# Tuning a nanobody against a clostridial acyl carrier protein

The surface this nanobody covers is a patchwork of helix and loop on an acyl carrier protein from Clostridium. It includes aromatic side chains, a methionine, neighbouring acidic residues and a stretch of asparagine, serine and aliphatic residues. Every structure and binding outcome here is a computational prediction, and none comes from an experiment.

Target sequence: MNINEYNRFIKIIKEKLPPNFNNLEIKKYFTLSEDLMINSILFYSLLIDIEKNFNITFENVTMDADEYRTVGDLAQYITQLLEEEKSGVK

Starting nanobody: QVQLVESGGGVVQPGRSLRLSCAASGSISNIRFMGWYRQAPGKQRELVASILLRYGVTNYADSVKGRFTISRDNSKNTMYLQMNSLKPEDTAVYYCYALKKLSSEYTEQPYIEYWGQGTQVTVSS

Predicted complex (target, then binder):
Amino acid sequence: MNINEYNRFIKIIKEKLPPNFNNLEIKKYFTLSEDLMINSILFYSLLIDIEKNFNITFENVTMDADEYRTVGDLAQYITQLLEEEKSGVK
Amino acid sequence: QVQLVESGGGVVQPGRSLRLSCAASGSISNIRFMGWYRQAPGKQRELVASILLRYGVTNYADSVKGRFTISRDNSKNTMYLQMNSLKPEDTAVYYCYALKKLSSEYTEQPYIEYWGQGTQVTVSS
Repeated sequence: MNINEYNRFIKIIKEKLPPNFNNLEIKKYFTLSEDLMINSILFYSLLIDIEKNFNITFENVTMDADEYRTVGDLAQYITQLLEEEKSGVK
Repeated sequence: QVQLVESGGGVVQPGRSLRLSCAASGSISNIRFMGWYRQAPGKQRELVASILLRYGVTNYADSVKGRFTISRDNSKNTMYLQMNSLKPEDTAVYYCYALKKLSSEYTEQPYIEYWGQGTQVTVSS
């Protein structure tokens, strides 16, 4: 994920957070659930917004509410999906 | 419920220092974020400084960077704002703020906001 793609990803995350987090630097080691308070409903909404923004499809993922899943984990998964589309690997 | 109690406000001359305290009590185990807001007369409330409690990550408004320091005593559930080199423009009511995480998976707002009553800081000759 290049810096422009990463900034877009962070912006989408911030739209799910309390407004007072707008100036917070989001660290890759922050957990989505515990640190950023993204519960199951918000997590699925986040995935939908990422799919639209990046023109990718998450599988019907039981990327369930893993309390340990971090911003970095999600960024890595998106990067893998973007690389698969660029290379034409299906 | 969470209660936030500020102390340490007062009247001081320009260039002096004040230290604000915010004691948190009640059901505080899931507070994730704390901060200080201020509101001058005729102005909107603005975030001055904040701290993400798990990691101690801080953020400051540009107008106070280098002069103000937010900190927390983990053992006392108390947050502090050290305000150095005070200016007349810092005159405001200062509010303690906390965000508590809710565990419900069924809400689009999984947090609750708590505010203190405010403490007046006046910087004048």

Residues are numbered sequentially along each chain, without an antibody numbering scheme. Each mutant is built from, and compared with, the best design so far.

## The CDR loops around the target's Glu34 to Leu42

Would Y55R with P110L be a gain or a loss for binding?

Result: A predicted loss. In CDR2, Tyr55 lies against the target's Tyr29, Phe30 and Asp35, hydrogen bonding to the aspartate. In CDR3, Pro110 rests on the target's Asn39 and Leu42. The mutant cannot be placed reliably, and either substitution could be responsible.

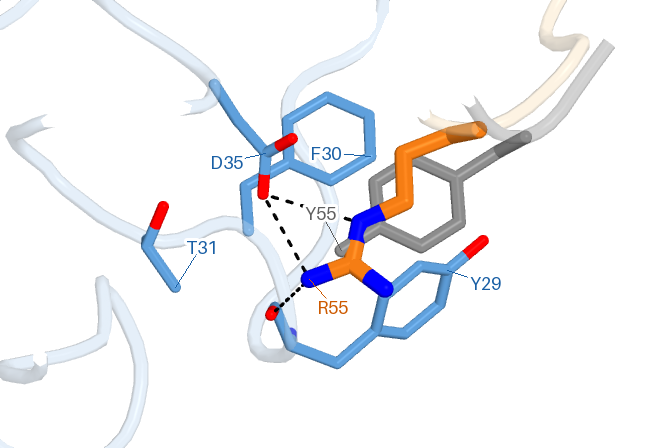
Y55R beside the target's Tyr29, Phe30 and Asp35, with the old side chain gray, the new one orange and target residues blue. These views use one predicted model apiece and draw its polar contacts as dashes; the text follows the consensus of the predictions, so the two can differ.

What is the net effect of K101R with Y111N?

Result: A large net loss in predicted binding. Both original CDR3 residues touch the target's Met37, while Lys101 also forms a salt bridge with its Glu34 and Tyr111 covers its Pro18. Arginine keeps the charge, but asparagine cannot replace a ring's broad surface. That explanation is tentative, since the mutant's pose is uncertain.

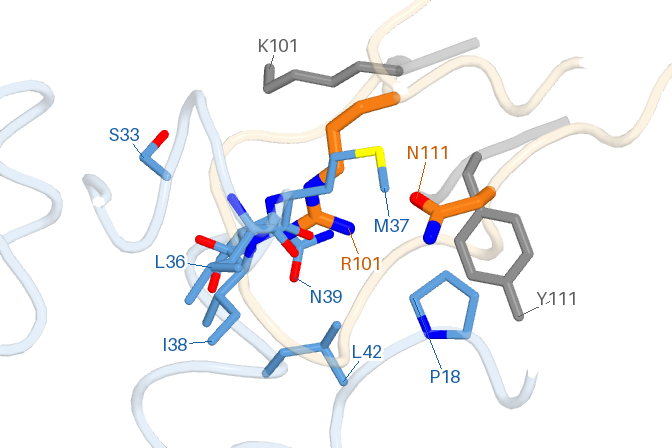
K101R and Y111N laid onto the earlier design's pose, near the target's Pro18, Met37 and Asn39.

Briefly: E105L and binding?

Result: Impairs it, by prediction. Glu105 in CDR3 sits against the target's Ser40 and hydrogen bonds to its side chain and backbone. Leucine's side chain cannot make such bonds, which may contribute, though no dependable pose emerges.

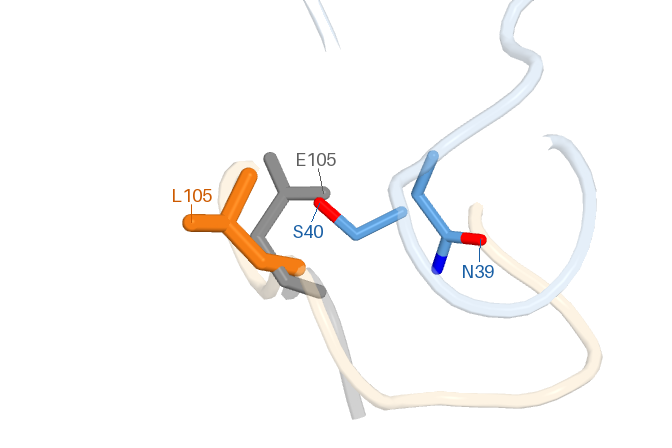
E105L beside the target's Asn39 and Ser40.

Would R54D with P110L be worth keeping?

Result: No, predicted binding declines sharply. Arg54 in CDR2 forms a salt bridge with the target's Asp35, so aspartate there would bring like charges together. However, Pro110 is also replaced and the binding mode is unresolved, leaving repulsion only a possible cause.

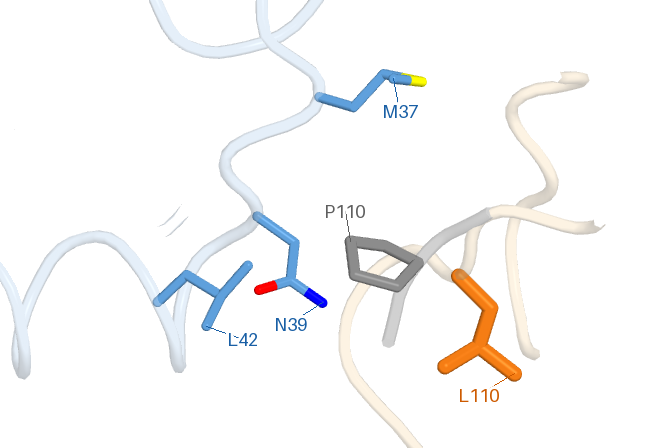
P110L laid onto the earlier design's pose, near the target's Met37, Asn39 and Leu42.

Is E105G a gain or a loss?

Result: A predicted loss. Glycine bonds backbone to backbone with the target's Ser40 and Ile41, but gives up glutamate's side-chain contacts. The binder's Ser104 also loses its backbone hydrogen bond to the target's Asn39. A more flexible loop may be part of the cost.

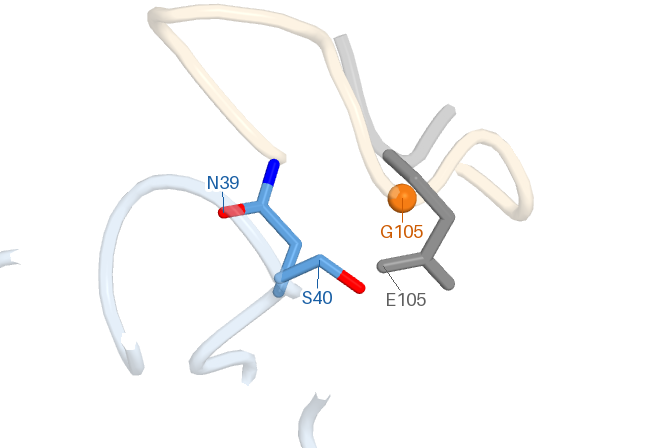
E105G next to the target's Asn39 and Ser40.

What do R32V and K101L do together?

Result: A net loss in modelled binding. Arg32 in CDR1 and Lys101 both form salt bridges with the target's Glu34 and lean on its Met37, and Arg32 also bonds to the Glu34 backbone. Hydrophobic replacements would leave that acid without these partners, although the model settles on no trustworthy arrangement.

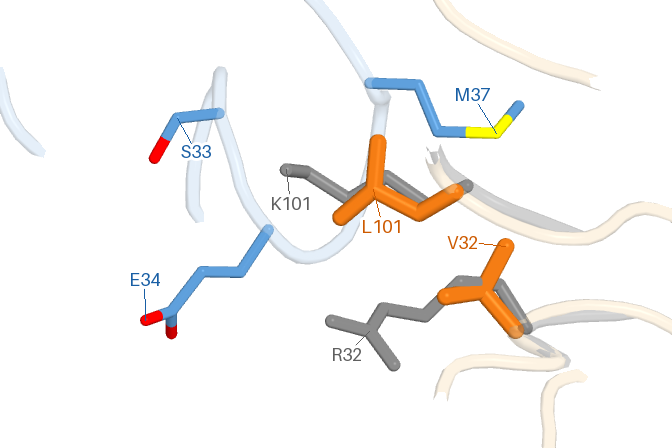
R32V and K101L around the target's Ser33, Glu34 and Met37.

## CDR3 at the target's Asn39, and CDR2 at its Asp35

In short: I31V plus E105P, and binding?

Result: Essentially no predicted effect. Position 31 in CDR1 has no lasting target contact with either side chain. Pro105 replaces glutamate's bonds with backbone hydrogen bonds to the target's Asn39, Ser40 and Ile41. The binder's Tyr106 settles against that serine, while Ser104 loses its bond to the asparagine. Proline's rigidity may compensate where glycine could not, suggesting that loop shape matters alongside polarity.

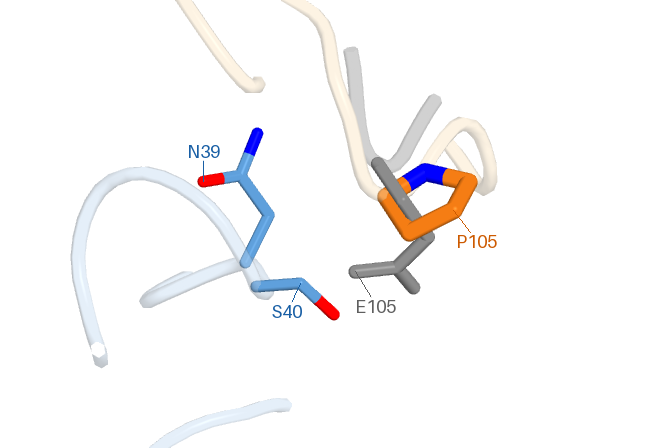
E105P beside the target's Asn39 and Ser40.

Is S104K worth adopting?

Result: Not especially; predicted binding barely changes. This CDR3 position reaches the target's Asn39 through its backbone, which lysine does equally well. The binder's Glu105 adds a backbone bond to the same asparagine without evident benefit.

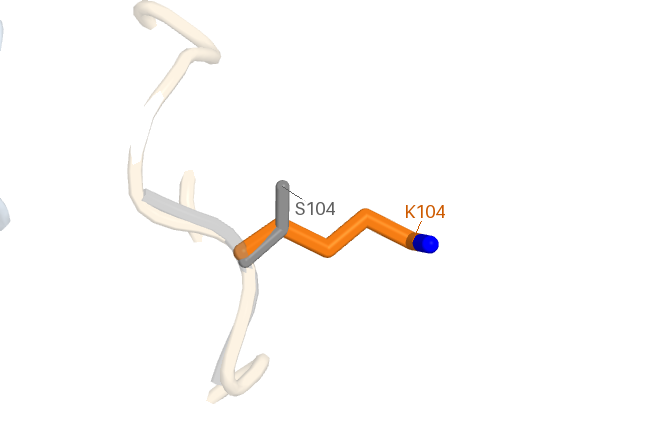
S104K, with no target residue close enough to be drawn.

Would R54Q be a gain or a loss?

Result: Neither, in the prediction. Glutamine only grazes the target's Asp35, so Arg54's salt bridge appears dispensable. Exposed ion pairs often contribute little, because water solvates both partners well.

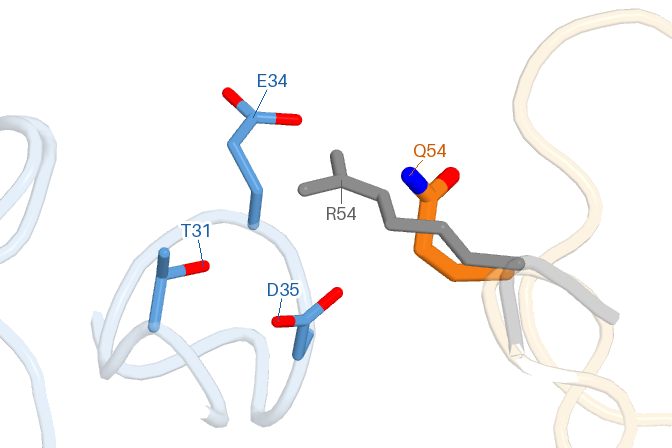
R54Q near the target's Thr31, Glu34 and Asp35.

## The hydrophobic contacts at the target's Pro18, Phe21 and Phe30

What is the net effect of L99F with S104V?

Result: A large predicted loss. Leu99 in CDR3 nestles among the target's Pro18, Phe21 and Met37, where a ring may fit poorly. Valine could in principle keep Ser104's backbone bond, but without a reliable pose the two effects cannot be separated.

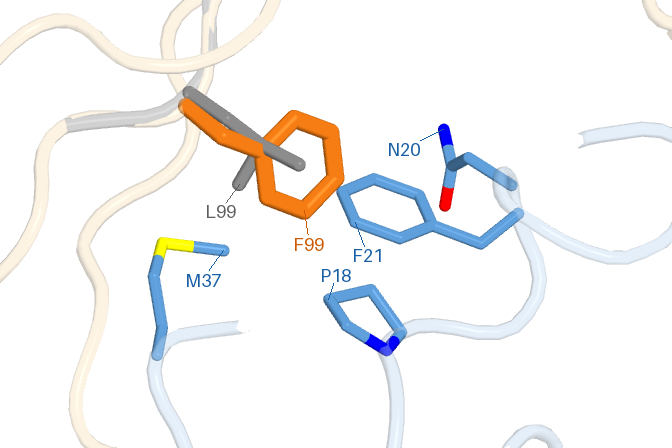
L99F among the target's Pro18, Asn20, Phe21 and Met37.

Briefly: Y55L and binding?

Result: Improves it, according to the model. Leucine keeps tyrosine's contact with the target's Tyr29 and Phe30 while dropping both the packing and the hydrogen bond with its Asp35. The binder's Leu52 now also reaches the target's Leu24. A smaller aliphatic group may let CDR2 seat more comfortably. This mutant becomes the best design so far.

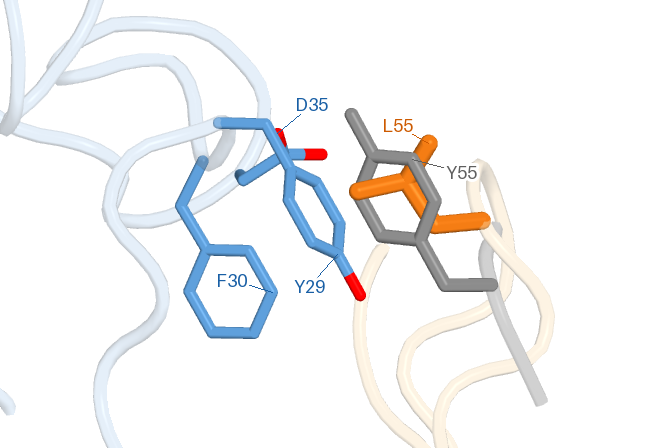
Y55L against the target's Tyr29, Phe30 and Asp35.

Would L99V with P110L be worth keeping?

Result: No, predicted binding falls steeply. Valine is shorter than Leu99 and may leave a gap by the target's Pro18, Phe21 and Met37. Losing Pro110 could also disturb CDR3, and the mutant's placement is too uncertain to say which matters more.

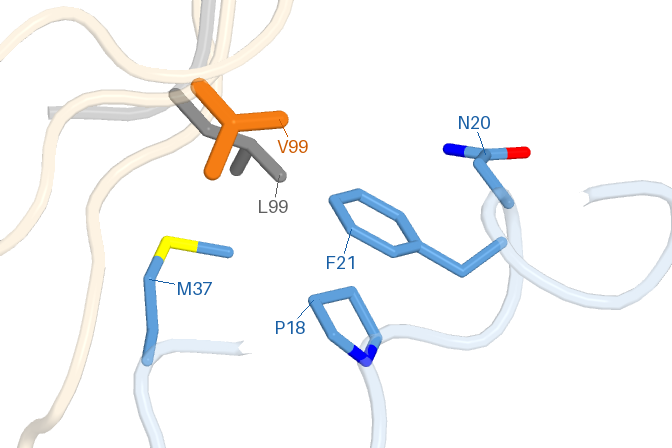
L99V facing the target's Pro18, Asn20, Phe21 and Met37.

Is L52I a gain or a loss?

Result: A predicted loss. Leu52 in CDR2 contacts the target's Phe21, Leu24 and Phe30, and isoleucine trades Phe21 for Asp35. The binder's Tyr37 and Glu113 pick up contacts with the target's Asn20, but Tyr111 slips off its Met37. Branching nearer the backbone seems to suit this hydrophobic patch less well.

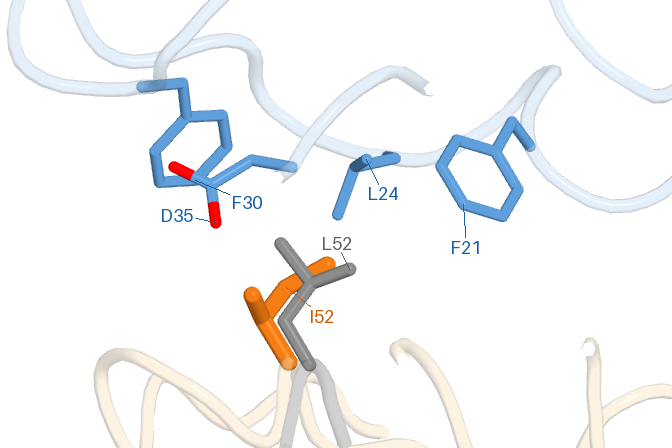
L52I among the target's Phe21, Leu24, Phe30 and Asp35.

## Packing around the target's Met37

What does P110G do overall?

Result: A net loss in predicted binding. Where proline sits firmly on the target's Asn39 and Leu42, glycine only brushes them and Met37. The binder's Glu105 also stops packing against the target's Ser40. Proline probably supplies both contact surface and loop stiffness.

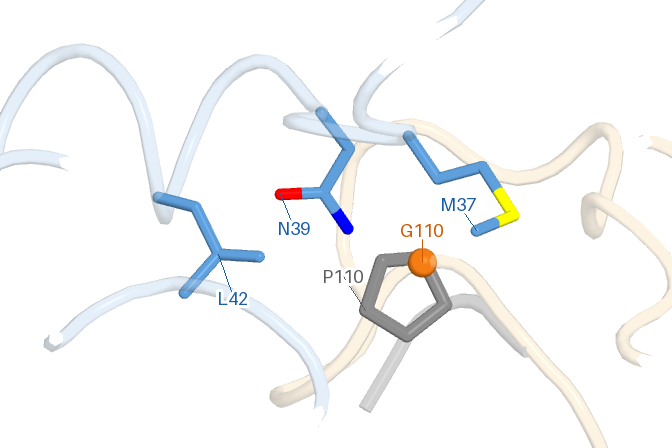
P110G near the target's Met37, Asn39 and Leu42.

In short: L99F alone, and binding?

Result: Severely impairs it, by prediction. Phenylalanine keeps leucine's contacts with the target's Pro18 and Met37 but exchanges Phe21 for Asn20. The binder's Leu52 also loses the target's Phe21 and Leu24, meeting Asp35 instead. The ring appears to disrupt packing beyond its own site, and could by itself explain the loss seen alongside S104V.

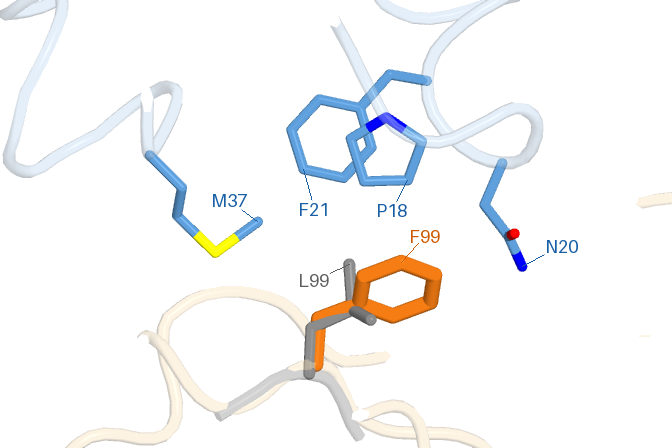
L99F beside the target's Pro18, Asn20, Phe21 and Met37.

Is P110R worth adopting?

Result: No, modelled binding declines. Arginine retains proline's contacts with the target's Asn39 and Leu42 and bonds to the backbone of its Lys16 and Met37. Further contacts appear at the target's Asn20 and Ser40 backbone. Yet the binder's Glu105 and Tyr111 lose their packing on the target's Ser40 and Met37, respectively. Extra hydrogen bonds apparently cannot repay the disturbed fit.

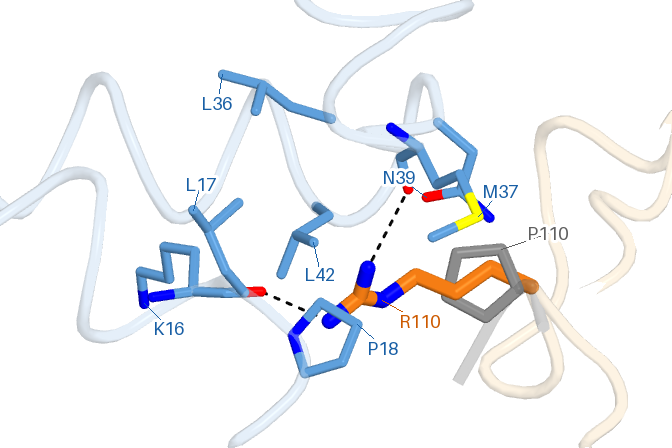
P110R near the target's Lys16, Met37, Asn39 and Leu42.

## The target's Phe21, Ile41 and Tyr29

Would F33L be a gain or a loss?

Result: Neither, as computed. Both side chains at this CDR1 position rest on the target's Phe21, suggesting that hydrophobic contact suffices without an aromatic ring.

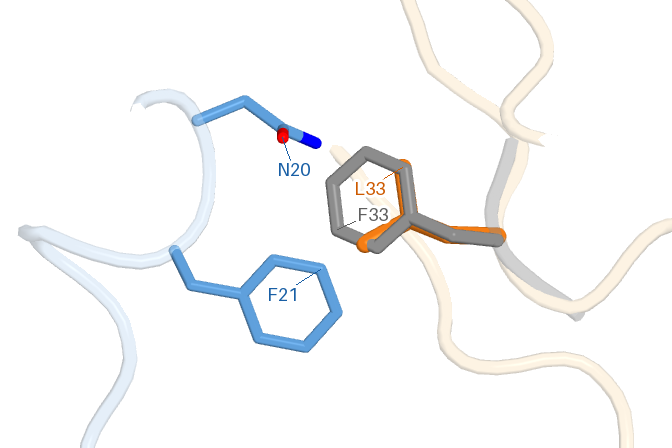
F33L next to the target's Asn20 and Phe21.

What is the net effect of E105Q with E108L?

Result: A net gain in predicted binding. Gln105 preserves glutamate's contacts with the target's Ser40 and adds a backbone bond to its Ile41. Also in CDR3, Glu108 hardly reaches the target's Ile41 and Leu42, whereas Leu108 packs against the isoleucine. The framework's Tyr37 gains a hydrogen bond to the target's Asn20. Better packing and the removal of negative charge may both help, so neither substitution gets sole credit. Both join Leu55 in the best design so far.

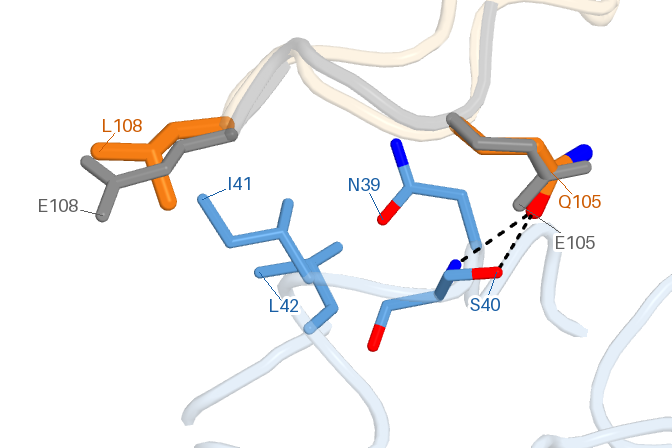
E105Q and E108L along the target's Asn39, Ser40, Ile41 and Leu42.

Briefly: L55V and binding?

Result: Improves it, in the prediction. Valine keeps leucine's contacts with the target's Tyr29 and Phe30. The binder's Arg54 now packs against the target's Asp35, and Gln105 against its Asn39. The smaller side chain may allow a closer approach, and it is carried forward.

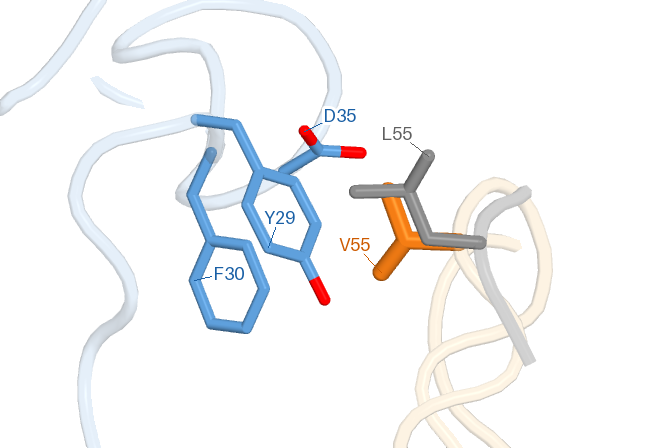
L55V beside the target's Tyr29, Phe30 and Asp35.

## What this surface asks of a binder

The best design overall carries Y55V, E105Q and E108L. It has a confidently modelled interface and is predicted to bind far better than the starting nanobody.

Final nanobody: QVQLVESGGGVVQPGRSLRLSCAASGSISNIRFMGWYRQAPGKQRELVASILLRVGVTNYADSVKGRFTISRDNSKNTMYLQMNSLKPEDTAVYYCYALKKLSSQYTLQPYIEYWGQGTQVTVSS

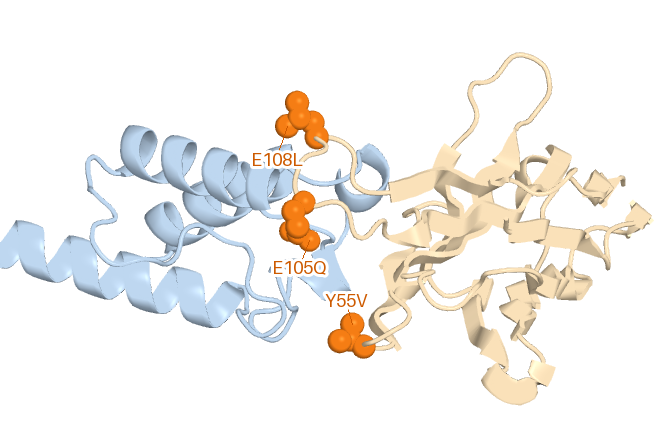
The final complex, with the target pale blue, the binder pale orange and the side chains that differ from the start as orange spheres.

The predictions favor well-fitted aliphatic side chains on the target's hydrophobic patches: Leu99 against Pro18 and Met37, Leu52 against Phe21 and Phe30, and a compact Val55 against Tyr29 and Phe30. Along the target's Asn39 to Leu42, they favor Pro110, backbone hydrogen bonds from CDR3, and polar Gln105 combined with hydrophobic Leu108.

Positive Arg32 and Lys101 by the target's Glu34, and aromatic Tyr111 over its Pro18 and Met37, look worth retaining, though they were changed only in pairs. The binder's positions 33, 54 and 104 tolerate leucine, glutamine and lysine, respectively.

The predictions disfavor phenylalanine at binder position 99, isoleucine at 52, leucine or glycine at 105, and glycine or arginine at 110. On this surface, an added hydrogen bond seems a poor trade for packing that already fits.